Engineer: The target is an HTH asnC-type domain-containing protein from Sphingomonadales: MLDAVDRRILNQLRLNARITNTALAREVGLSESACLRRLKIMEKSGVIRGYTAVVAGVDTDEGTVAIVQVELLRQSEEYLSRFEAAMRKHAQIREWYLLTGMGDYLLRVQIADMEDYATFHREVLSRLPGVSRITSSFAMRSHRKA

The starting antibody Fv is: VH: QVQLQESGPGLVKPSETLSLTCTVSGFSATNAIVHWVRQAPGKGLEWLGVILTPDLTNYNTPFTSRLTISVDTSKNQFSLKLSSVTAADTAVYYCARNADRAMNHWGQGTLVTVSS VL: EIVLTQSPDFQSVTPKEKVTITCRASQSVGTKLHWYQQKPDQSPKLLIKHATTLQSGIPSRFSGSGSGTDFTLTINSLEAEDAATYYCQQDIIPSITFGQGTKLEIK

A model of the two together, with the target as the first chain:
């Protein structure tokens, strides 16, 4: 069970995951040892599942987004798993959705420019296993809520 | 040597469809990004649209209802169709290849006059 | 739509002088701004890509600077052959636009 102090710790980490233990303890009104102990408990219990870096161009809303619909020839779990495994190899595919119906995926692809997309389409999208049809659009406007 | 050459009828009647071809050499149309740009007499450059793949085009907003850009990769040809033309569509029409992250190769342009 | 506004629209200049042309974007384009030269009855020719990179074969008297919204094309020691119209262009997809042009004439 998370108490009010644990929630304050988590809120500070969401703002700055690189905050020092000294600064974090001061912000939440704990000794350094008490703050570290609470952090370790939350990490070990899985309340804090991990930390990650937000990298410019790849992990941000900078640049252009392509919305890509992919139709597959077959929809068995084996073919879907193979297709999804192939997509995971490419950082430009930021998220994907398997849609209801005939095995269609919707992808959000981060691109830097037109040549980047043309290369990605030719070298990646067209070579994904089981693809029968690709339809793409550039997003004119986008917003992702944190 | 990279070359682009626009061709088509020089005269088009109002309300008809303007149809142009851009024939390319020195690169494959399959892997090419090609823009269409026009210039009315005495005026500036106006971007019409771009084709990145056979299934991905991007048109300038005023032209979205009238403009079609396509590619025939077997013929190394790009095409432009602009429907319902008026005298305001009289211009020199260019195709331009986007390579090395800019429009670095241009055709010589072809004048299209819209007149009765 | 990203509007590019050039200044001046027209400039009459003396050979050997330094010429500065500006391009202001209505919103940030980062460094995705390019400069073209168009001589009378000719196709546009790429001079500078990505704000500062001089295209191969273009004389070193041409240079570009800026980022974000404010960009400058500079011709150090103008030559008679530089009489032309100059355009900036941005390519933040899906919006691709040209500036209105700057015409340079020789006095």
């Amino acid at each position: 069970m998370l108490d009010a102090v644990d929630r304050r710790i988590l809120n500070q980490l969401r703002l700055n995951a690189r905050i020092t233990n000294t600064a974090l303890a001061r912000e939440v009104g704990l000794s350094e040892s008490a703050c570290l102990r609470r952090l370790k408990i939350m990490e070990k219990s899985g309340v804090i599942r991990g930390y990650t870096a937000v990298v410019a161009g790849v992990d941000t809303d900078e640049g252009t987004v392509a919305i890509v619909q992919v139709e597959l020839l077959r929809q068995s779990e084996e073919y879907l798993s193979r297709f999804e495994a192939a997509m995971r190899k490419h950082a430009q595919i930021r998220e994907w959705y398997l849609l209801t119906g005939m095995g269609d995926y919707l992808l959000r692809v981060q691109i830097a420019d037109m040549e980047d997309y043309a290369t990605f389409h030719r070298e990646v999208l067209s070579r994904l296993p089981g693809v029968s049809r690709i339809t793409s659009s550039f997003a004119m406007r986008s917003h992702r809520k944190a | 040597q990279v070359q682009l050459q626009e061709s088509g009828p020089g005269l088009v009647k109002p309300s008809e469809t303007l149809s142009l071809t851009c024939t390319v050499s020195g690169f494959s149309a399959t892997n090419a990004i090609v823009h269409w740009v026009r210039q009315a007499p005495g005026k500036g450059l106006e971007w019409l649209g771009v084709i990145l793949t056979p299934d991905l085009t991007n048109y300038n907003t005023p032209f979205t209802s009238r403009l079609t850009i396509s590619v025939d990769t077997s013929k190394n040809q790009f095409s432009l169709k602009l429907s319902s033309v008026t005298a305001a569509d009289t211009a020199v029409y260019y195709c331009a290849r986007n390579a090395d992250r800019a429009m670095n190769h241009w055709g010589q342009g072809t004048l299209v006059t819209v007149s009765s | 739509e990203i509007v590019l506004t050039q200044s001046p629209d027209f400039q009459s200049v003396t050979p050997k002088e330094k010429v500065t042309i500006t391009c202001r974007a209505s919103q940030s384009v980062g460094t995705k701004l390019h400069w073209y030269q168009q001589k009378p009855d000719q196709s546009p020719k790429l001079l500078i890509k990505h704000a500062t990179t001089l295209q191969s074969g273009i004389p070193s008297r041409f240079s570009g600077s800026g980022s974000g919204t404010d960009f400058t094309l500079t011709i150090n020691s103008l030559e008679a052959e530089d009489a032309a119209t100059y355009y900036c262009q941005q390519d933040i997809i899906p919006s691709i636009t040209f500036g209105q042009g700057t015409k340079l004439e020789i006095k």

How does it sit?

Analyst: Every structure and outcome here comes from computation, not experiment. H: and L: mark the heavy and light chains, each numbered sequentially; target residues have no prefix.

H:I33, H:H35, H:V50, H:L52, L:I93 and L:I96 surround M114 on a target helix. CDR-H3 makes backbone hydrogen bonds to E115, and H:N31 hydrogen-bonds to R122. CDR-H2 and CDR-L3 share F138 on a nearby strand.

Engineer: With that as the reference, what does H:D55N+H:N98G do?

Analyst: H:D55 grazes H121 and I134 through S136, while H:N98 brushes M114 and E115. The mutant is predicted to be strongly deleterious. No reliable pose emerges. Glycine may loosen CDR-H3, but such faint contacts explain little.

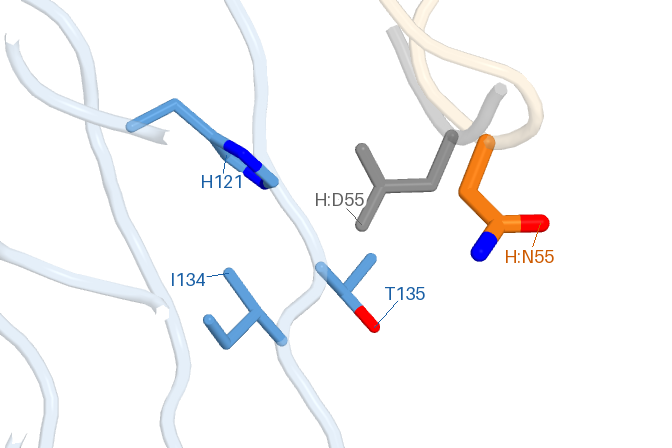
H:D55N is overlaid on the reference pose near H121, I134 and T135, with the old side chain gray, the new orange and target residues blue. Here and below, any dashes link polar atoms that lie close in one sampled model; only those that persist from model to model count as bonds in the text.

Engineer: What about H:D55W+H:L56W?

Analyst: Beside the peripheral H:D55, H:L56 rests against Y117, S136 and F138. This pair underperforms badly in silico and cannot be placed with confidence. Adjacent tryptophans may be too bulky here.

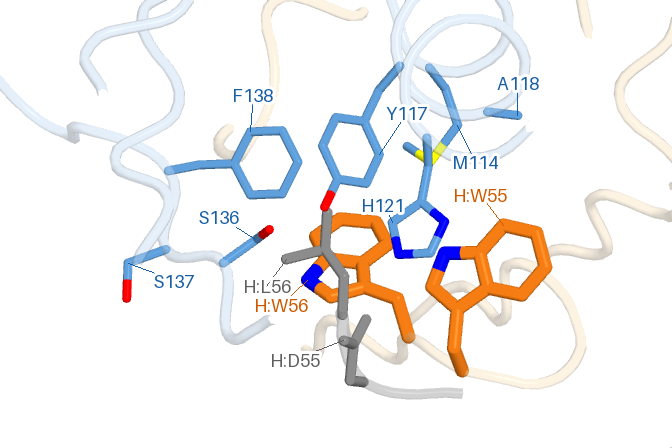
H:D55W+H:L56W is shown with Y117, H121, S136 and F138.

Engineer: And H:N58F?

Analyst: H:N58 lies against F138. The swap is predicted to be neutral, so the reference stays. Phenylalanine also meets F138, while H:L52 and H:L56 exchange some partners, suggesting rearranged packing without net gain.

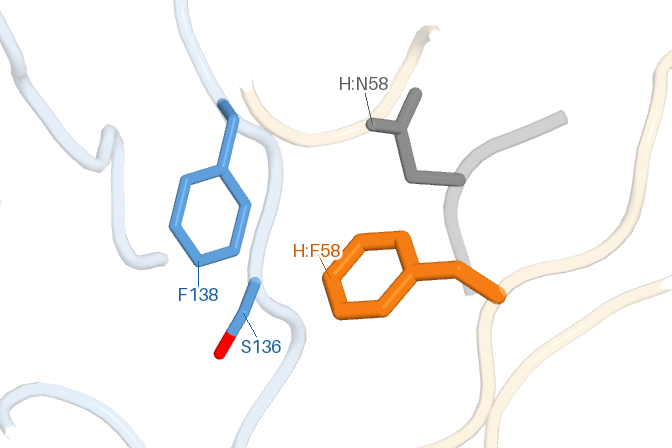
H:N58F appears beside S136 and F138.

Engineer: How does H:N98S+H:R101P fare?

Analyst: H:N98 only skims the helix, but H:R101 forms a salt bridge with D113 and a backbone hydrogen bond to E115. The predicted effect is severely deleterious, with no dependable pose. Proline lacks both the charge and the backbone NH, a plausible cause, though serine may contribute.

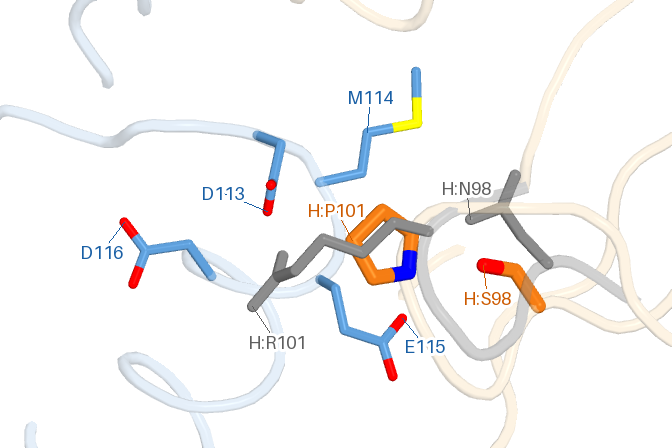
H:N98S+H:R101P is shown near D113, M114 and E115.

Engineer: What happens with H:N98H+L:I93L?

Analyst: H:N98 hardly reaches M114 and E115. L:I93 contacts T64, D113, M114 and F138, with a backbone hydrogen bond to T64. The mutant outperforms in silico and becomes the reference. Histidine now presses against M114 and E115, while leucine keeps all those partners except D113. Fuller packing at H:98 may explain the gain, but neither swap is isolated.

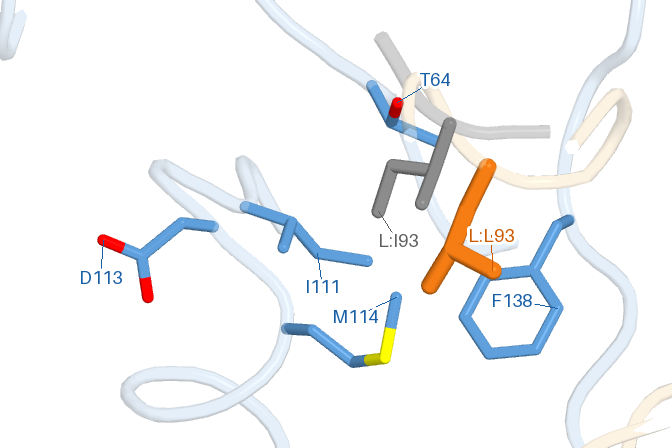
L:I93L appears among T64, D113, M114 and F138.

Engineer: From there, what does H:I33E+H:T53N do?

Analyst: H:I33 covers M114, E115 and A118; H:T53 touches A118 and H121. Together the swaps are predicted to be highly deleterious, leaving the pose uncertain. Glutamate may suffer from burial beside the like-charged E115.

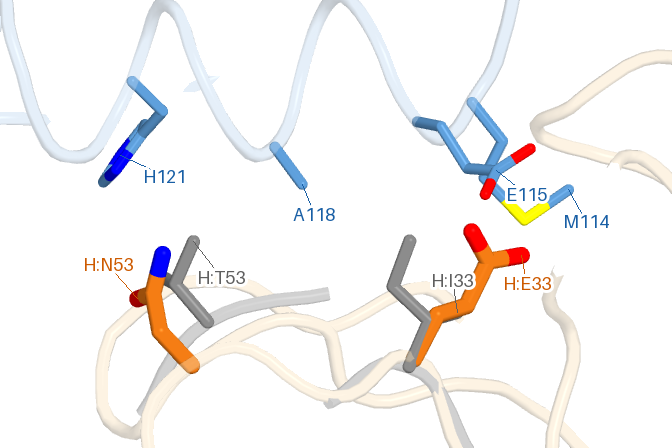
H:I33E+H:T53N is overlaid on the reference pose by M114, E115, A118 and H121.

Engineer: And H:T53E alone?

Analyst: It replaces that same threonine against A118 and H121. This swap is predicted to be beneficial and is carried forward. Glutamate forms a salt bridge with R122, and H:V50 regains contact with M114. Charge pairing is the likely benefit.

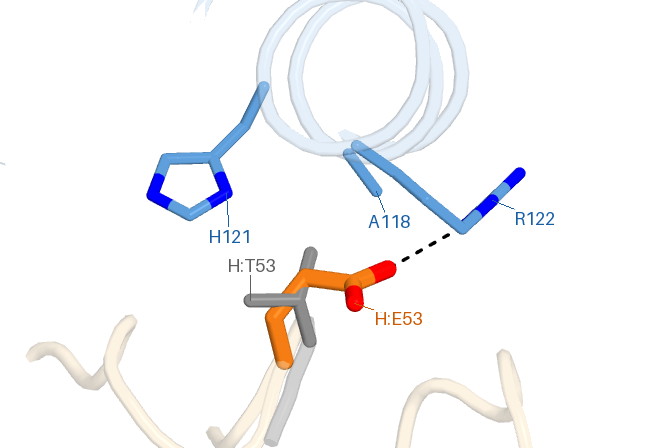
H:T53E is shown with A118, H121 and R122.

Engineer: What about H:I33N+H:H35I?

Analyst: Both original residues touch M114, with H:I33 also meeting E115 and A118. In silico, the mutant underperforms by a wide margin and has no convincing pose. A polar asparagine and the loss of the histidine ring probably disturb the pocket around M114.

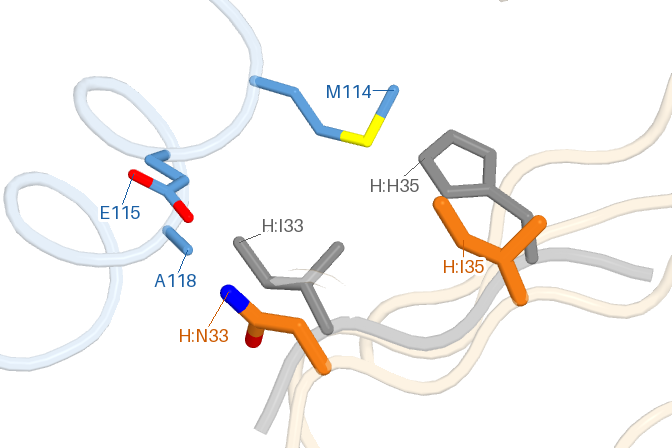
H:I33N+H:H35I appears near M114, E115 and A118.

Engineer: How does L:L93K compare?

Analyst: L:L93 contacts M114 and F138 and makes a backbone hydrogen bond to T64. The prediction is neutral, and leucine stays. Lysine bonds to the G63 backbone instead, L:I96 gains M114, and L:P94 loses A139 and M140. These changes may cancel.

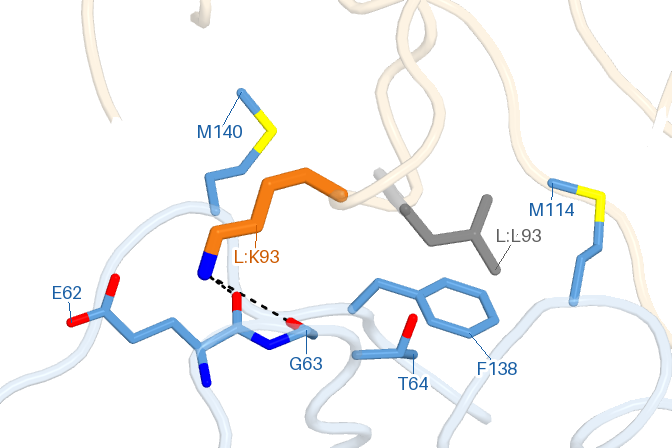
L:L93K is shown with G63, T64, M114 and F138.

Engineer: What does H:E53W+H:D100N do?

Analyst: H:E53 pairs with R122, and H:D100 bonds through its backbone to E115. This mutant underperforms the reference in silico. Asparagine preserves the backbone bond, but tryptophan finds no stable partner and H:N31 also loses R122. Releasing that arginine probably outweighs new CDR-H2 packing elsewhere.

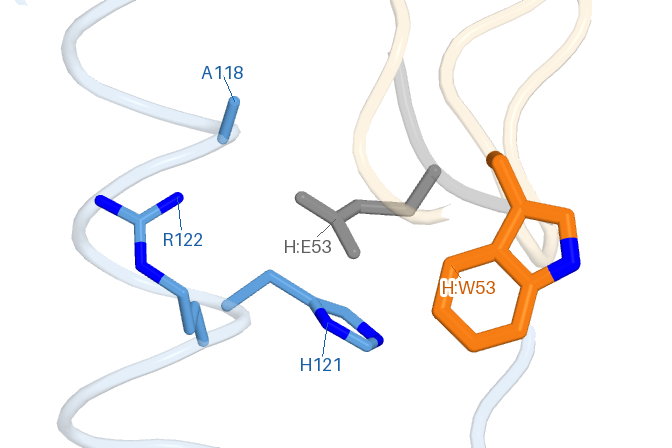
H:E53W appears beside A118, H121 and R122.

Engineer: And H:D100N+L:L93I?

Analyst: H:D100 bonds to E115, while L:L93 bonds to T64 and touches M114 and F138. The combination is predicted to be neutral and is not kept. The E115 bond survives, presumably because it uses the backbone. Isoleucine gives up T64 but adds I111 and D113.

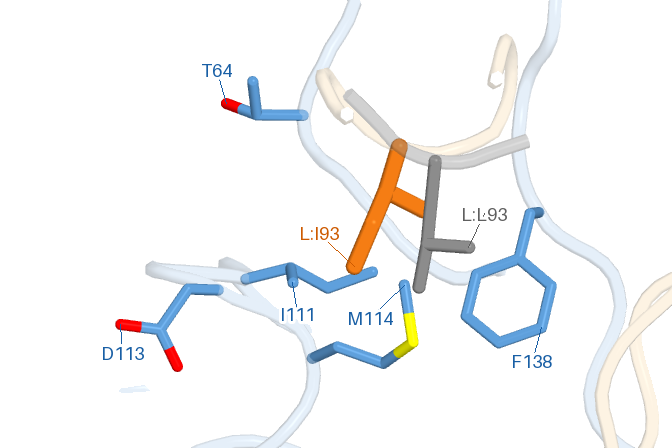
L:L93I is shown among T64, I111, D113, M114 and F138.

Engineer: What comes of H:L56F+L:P94W?

Analyst: H:L56 meets Y117, H121 and F138; L:P94 lies along F138, A139 and M140. The mutant underperforms heavily in silico. Phenylalanine contacts Y117, S136 and F138, and tryptophan hydrogen-bonds to T64 while spreading over D113, M114, Y117 and F138. Yet H:N31 and H:E53 both lose R122. The larger rings may shift the antibody, gaining local packing at the cost of a distant anchor.

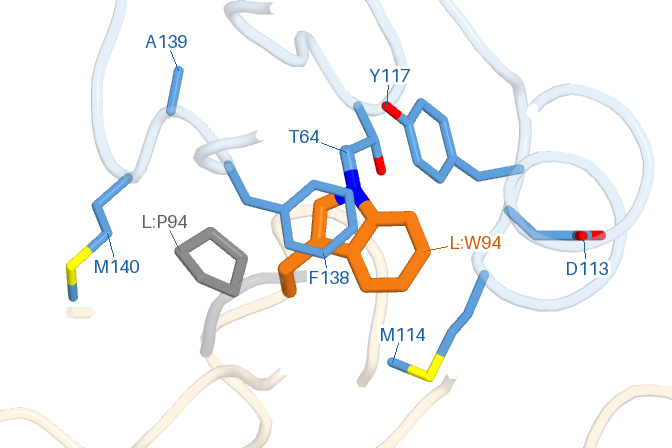
L:P94W appears with T64, M114, Y117, F138 and M140.

Engineer: How about L:L93I+L:P94M?

Analyst: L:L93 holds T64, M114 and F138, and L:P94 covers F138 through M140. This pair is predicted to be beneficial, giving a new reference. Methionine takes over M114 and F138, while isoleucine moves to M140. A flexible hydrophobic chain may fit well between helix and strand, although the gain could require both swaps.

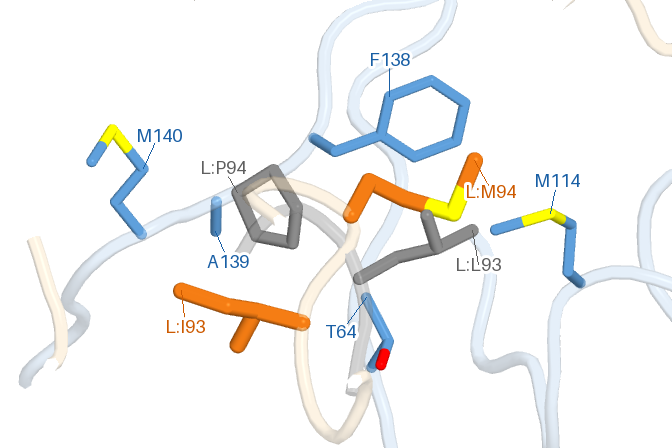
L:L93I+L:P94M is shown against M114, F138 and M140.

Engineer: What does H:I33G+L:I93D do?

Analyst: H:I33 still covers M114, E115 and A118, and L:I93 now touches M140. The prediction is strongly deleterious, with no trustworthy pose. Glycine probably leaves a cavity, while aspartate puts charge against a nonpolar side chain.

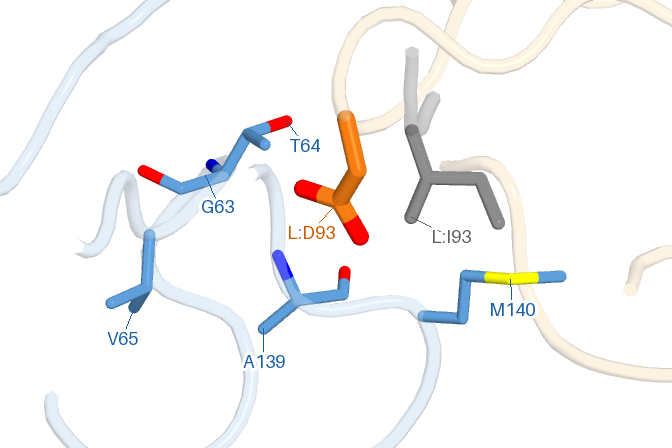
L:I93D is overlaid on the reference pose near T64, A139 and M140.

Engineer: And H:E53W by itself?

Analyst: It removes the glutamate paired with R122. The swap underperforms sharply in silico. Tryptophan touches R122, but the salt bridge and the H:N31 hydrogen bond disappear. Contact alone apparently cannot replace those polar interactions.

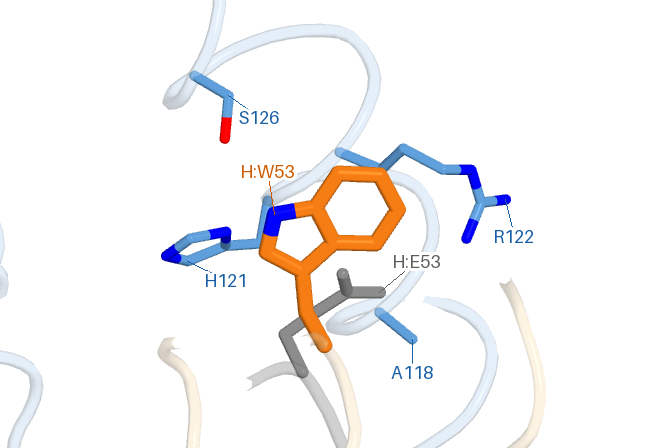
H:E53W is shown near H121, R122 and S126.

Engineer: What about H:N31K+H:I33L?

Analyst: H:N31 hydrogen-bonds to R122, and H:I33 sits over M114, E115 and A118. The mutant is predicted to be neutral, leaving the reference unchanged. Lysine brings a like charge against R122, and leucine keeps M114 and E115 but loses A118. The contacts do not explain why this is tolerated.

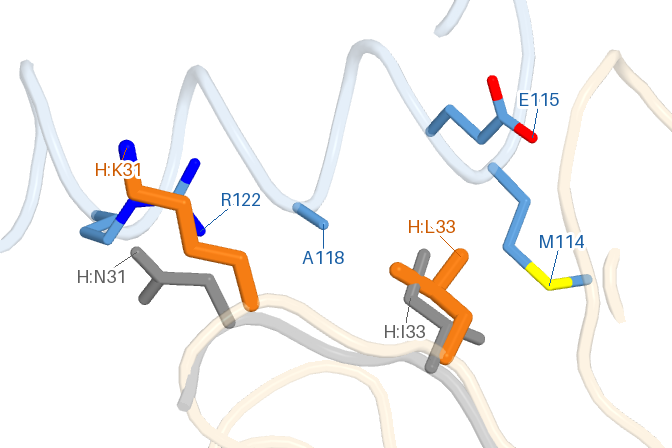
H:N31K+H:I33L appears with M114, E115, A118 and R122.

Engineer: Which design is best overall?

Analyst: The one carrying H:T53E+H:N98H+L:P94M, with L:93 back at its original isoleucine: VH: QVQLQESGPGLVKPSETLSLTCTVSGFSATNAIVHWVRQAPGKGLEWLGVILEPDLTNYNTPFTSRLTISVDTSKNQFSLKLSSVTAADTAVYYCARHADRAMNHWGQGTLVTVSS VL: EIVLTQSPDFQSVTPKEKVTITCRASQSVGTKLHWYQQKPDQSPKLLIKHATTLQSGIPSRFSGSGSGTDFTLTINSLEAEDAATYYCQQDIIMSITFGQGTKLEIK

It far outperforms the start in silico, and its modelled interface is moderately confident.

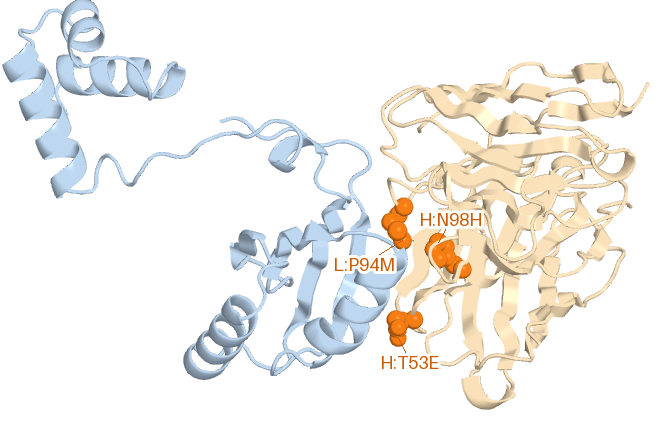
The final complex shows the target in pale blue, the binder in pale orange and side chains differing from the start as orange spheres.

Engineer: What does this target want from a binder?

Analyst: The predictions favor snug, largely nonpolar packing around M114, from H:I33, H:H35, H:V50, H:L52, H:H98 and L:M94, with that methionine also reaching F138. They favor an aliphatic residue at H:33, leucine at H:56 against Y117 and H121, and backbone hydrogen bonds from H:100 and H:101 to E115. The clearest single preference is glutamate at H:53, opposite R122. H:58 and L:93 allow some variety.

They disfavor tryptophan at H:53. On evidence from paired swaps only, they also argue against glycine or polar residues at H:33, very small residues at H:98, proline at H:101, and large rings at H:56 or L:94.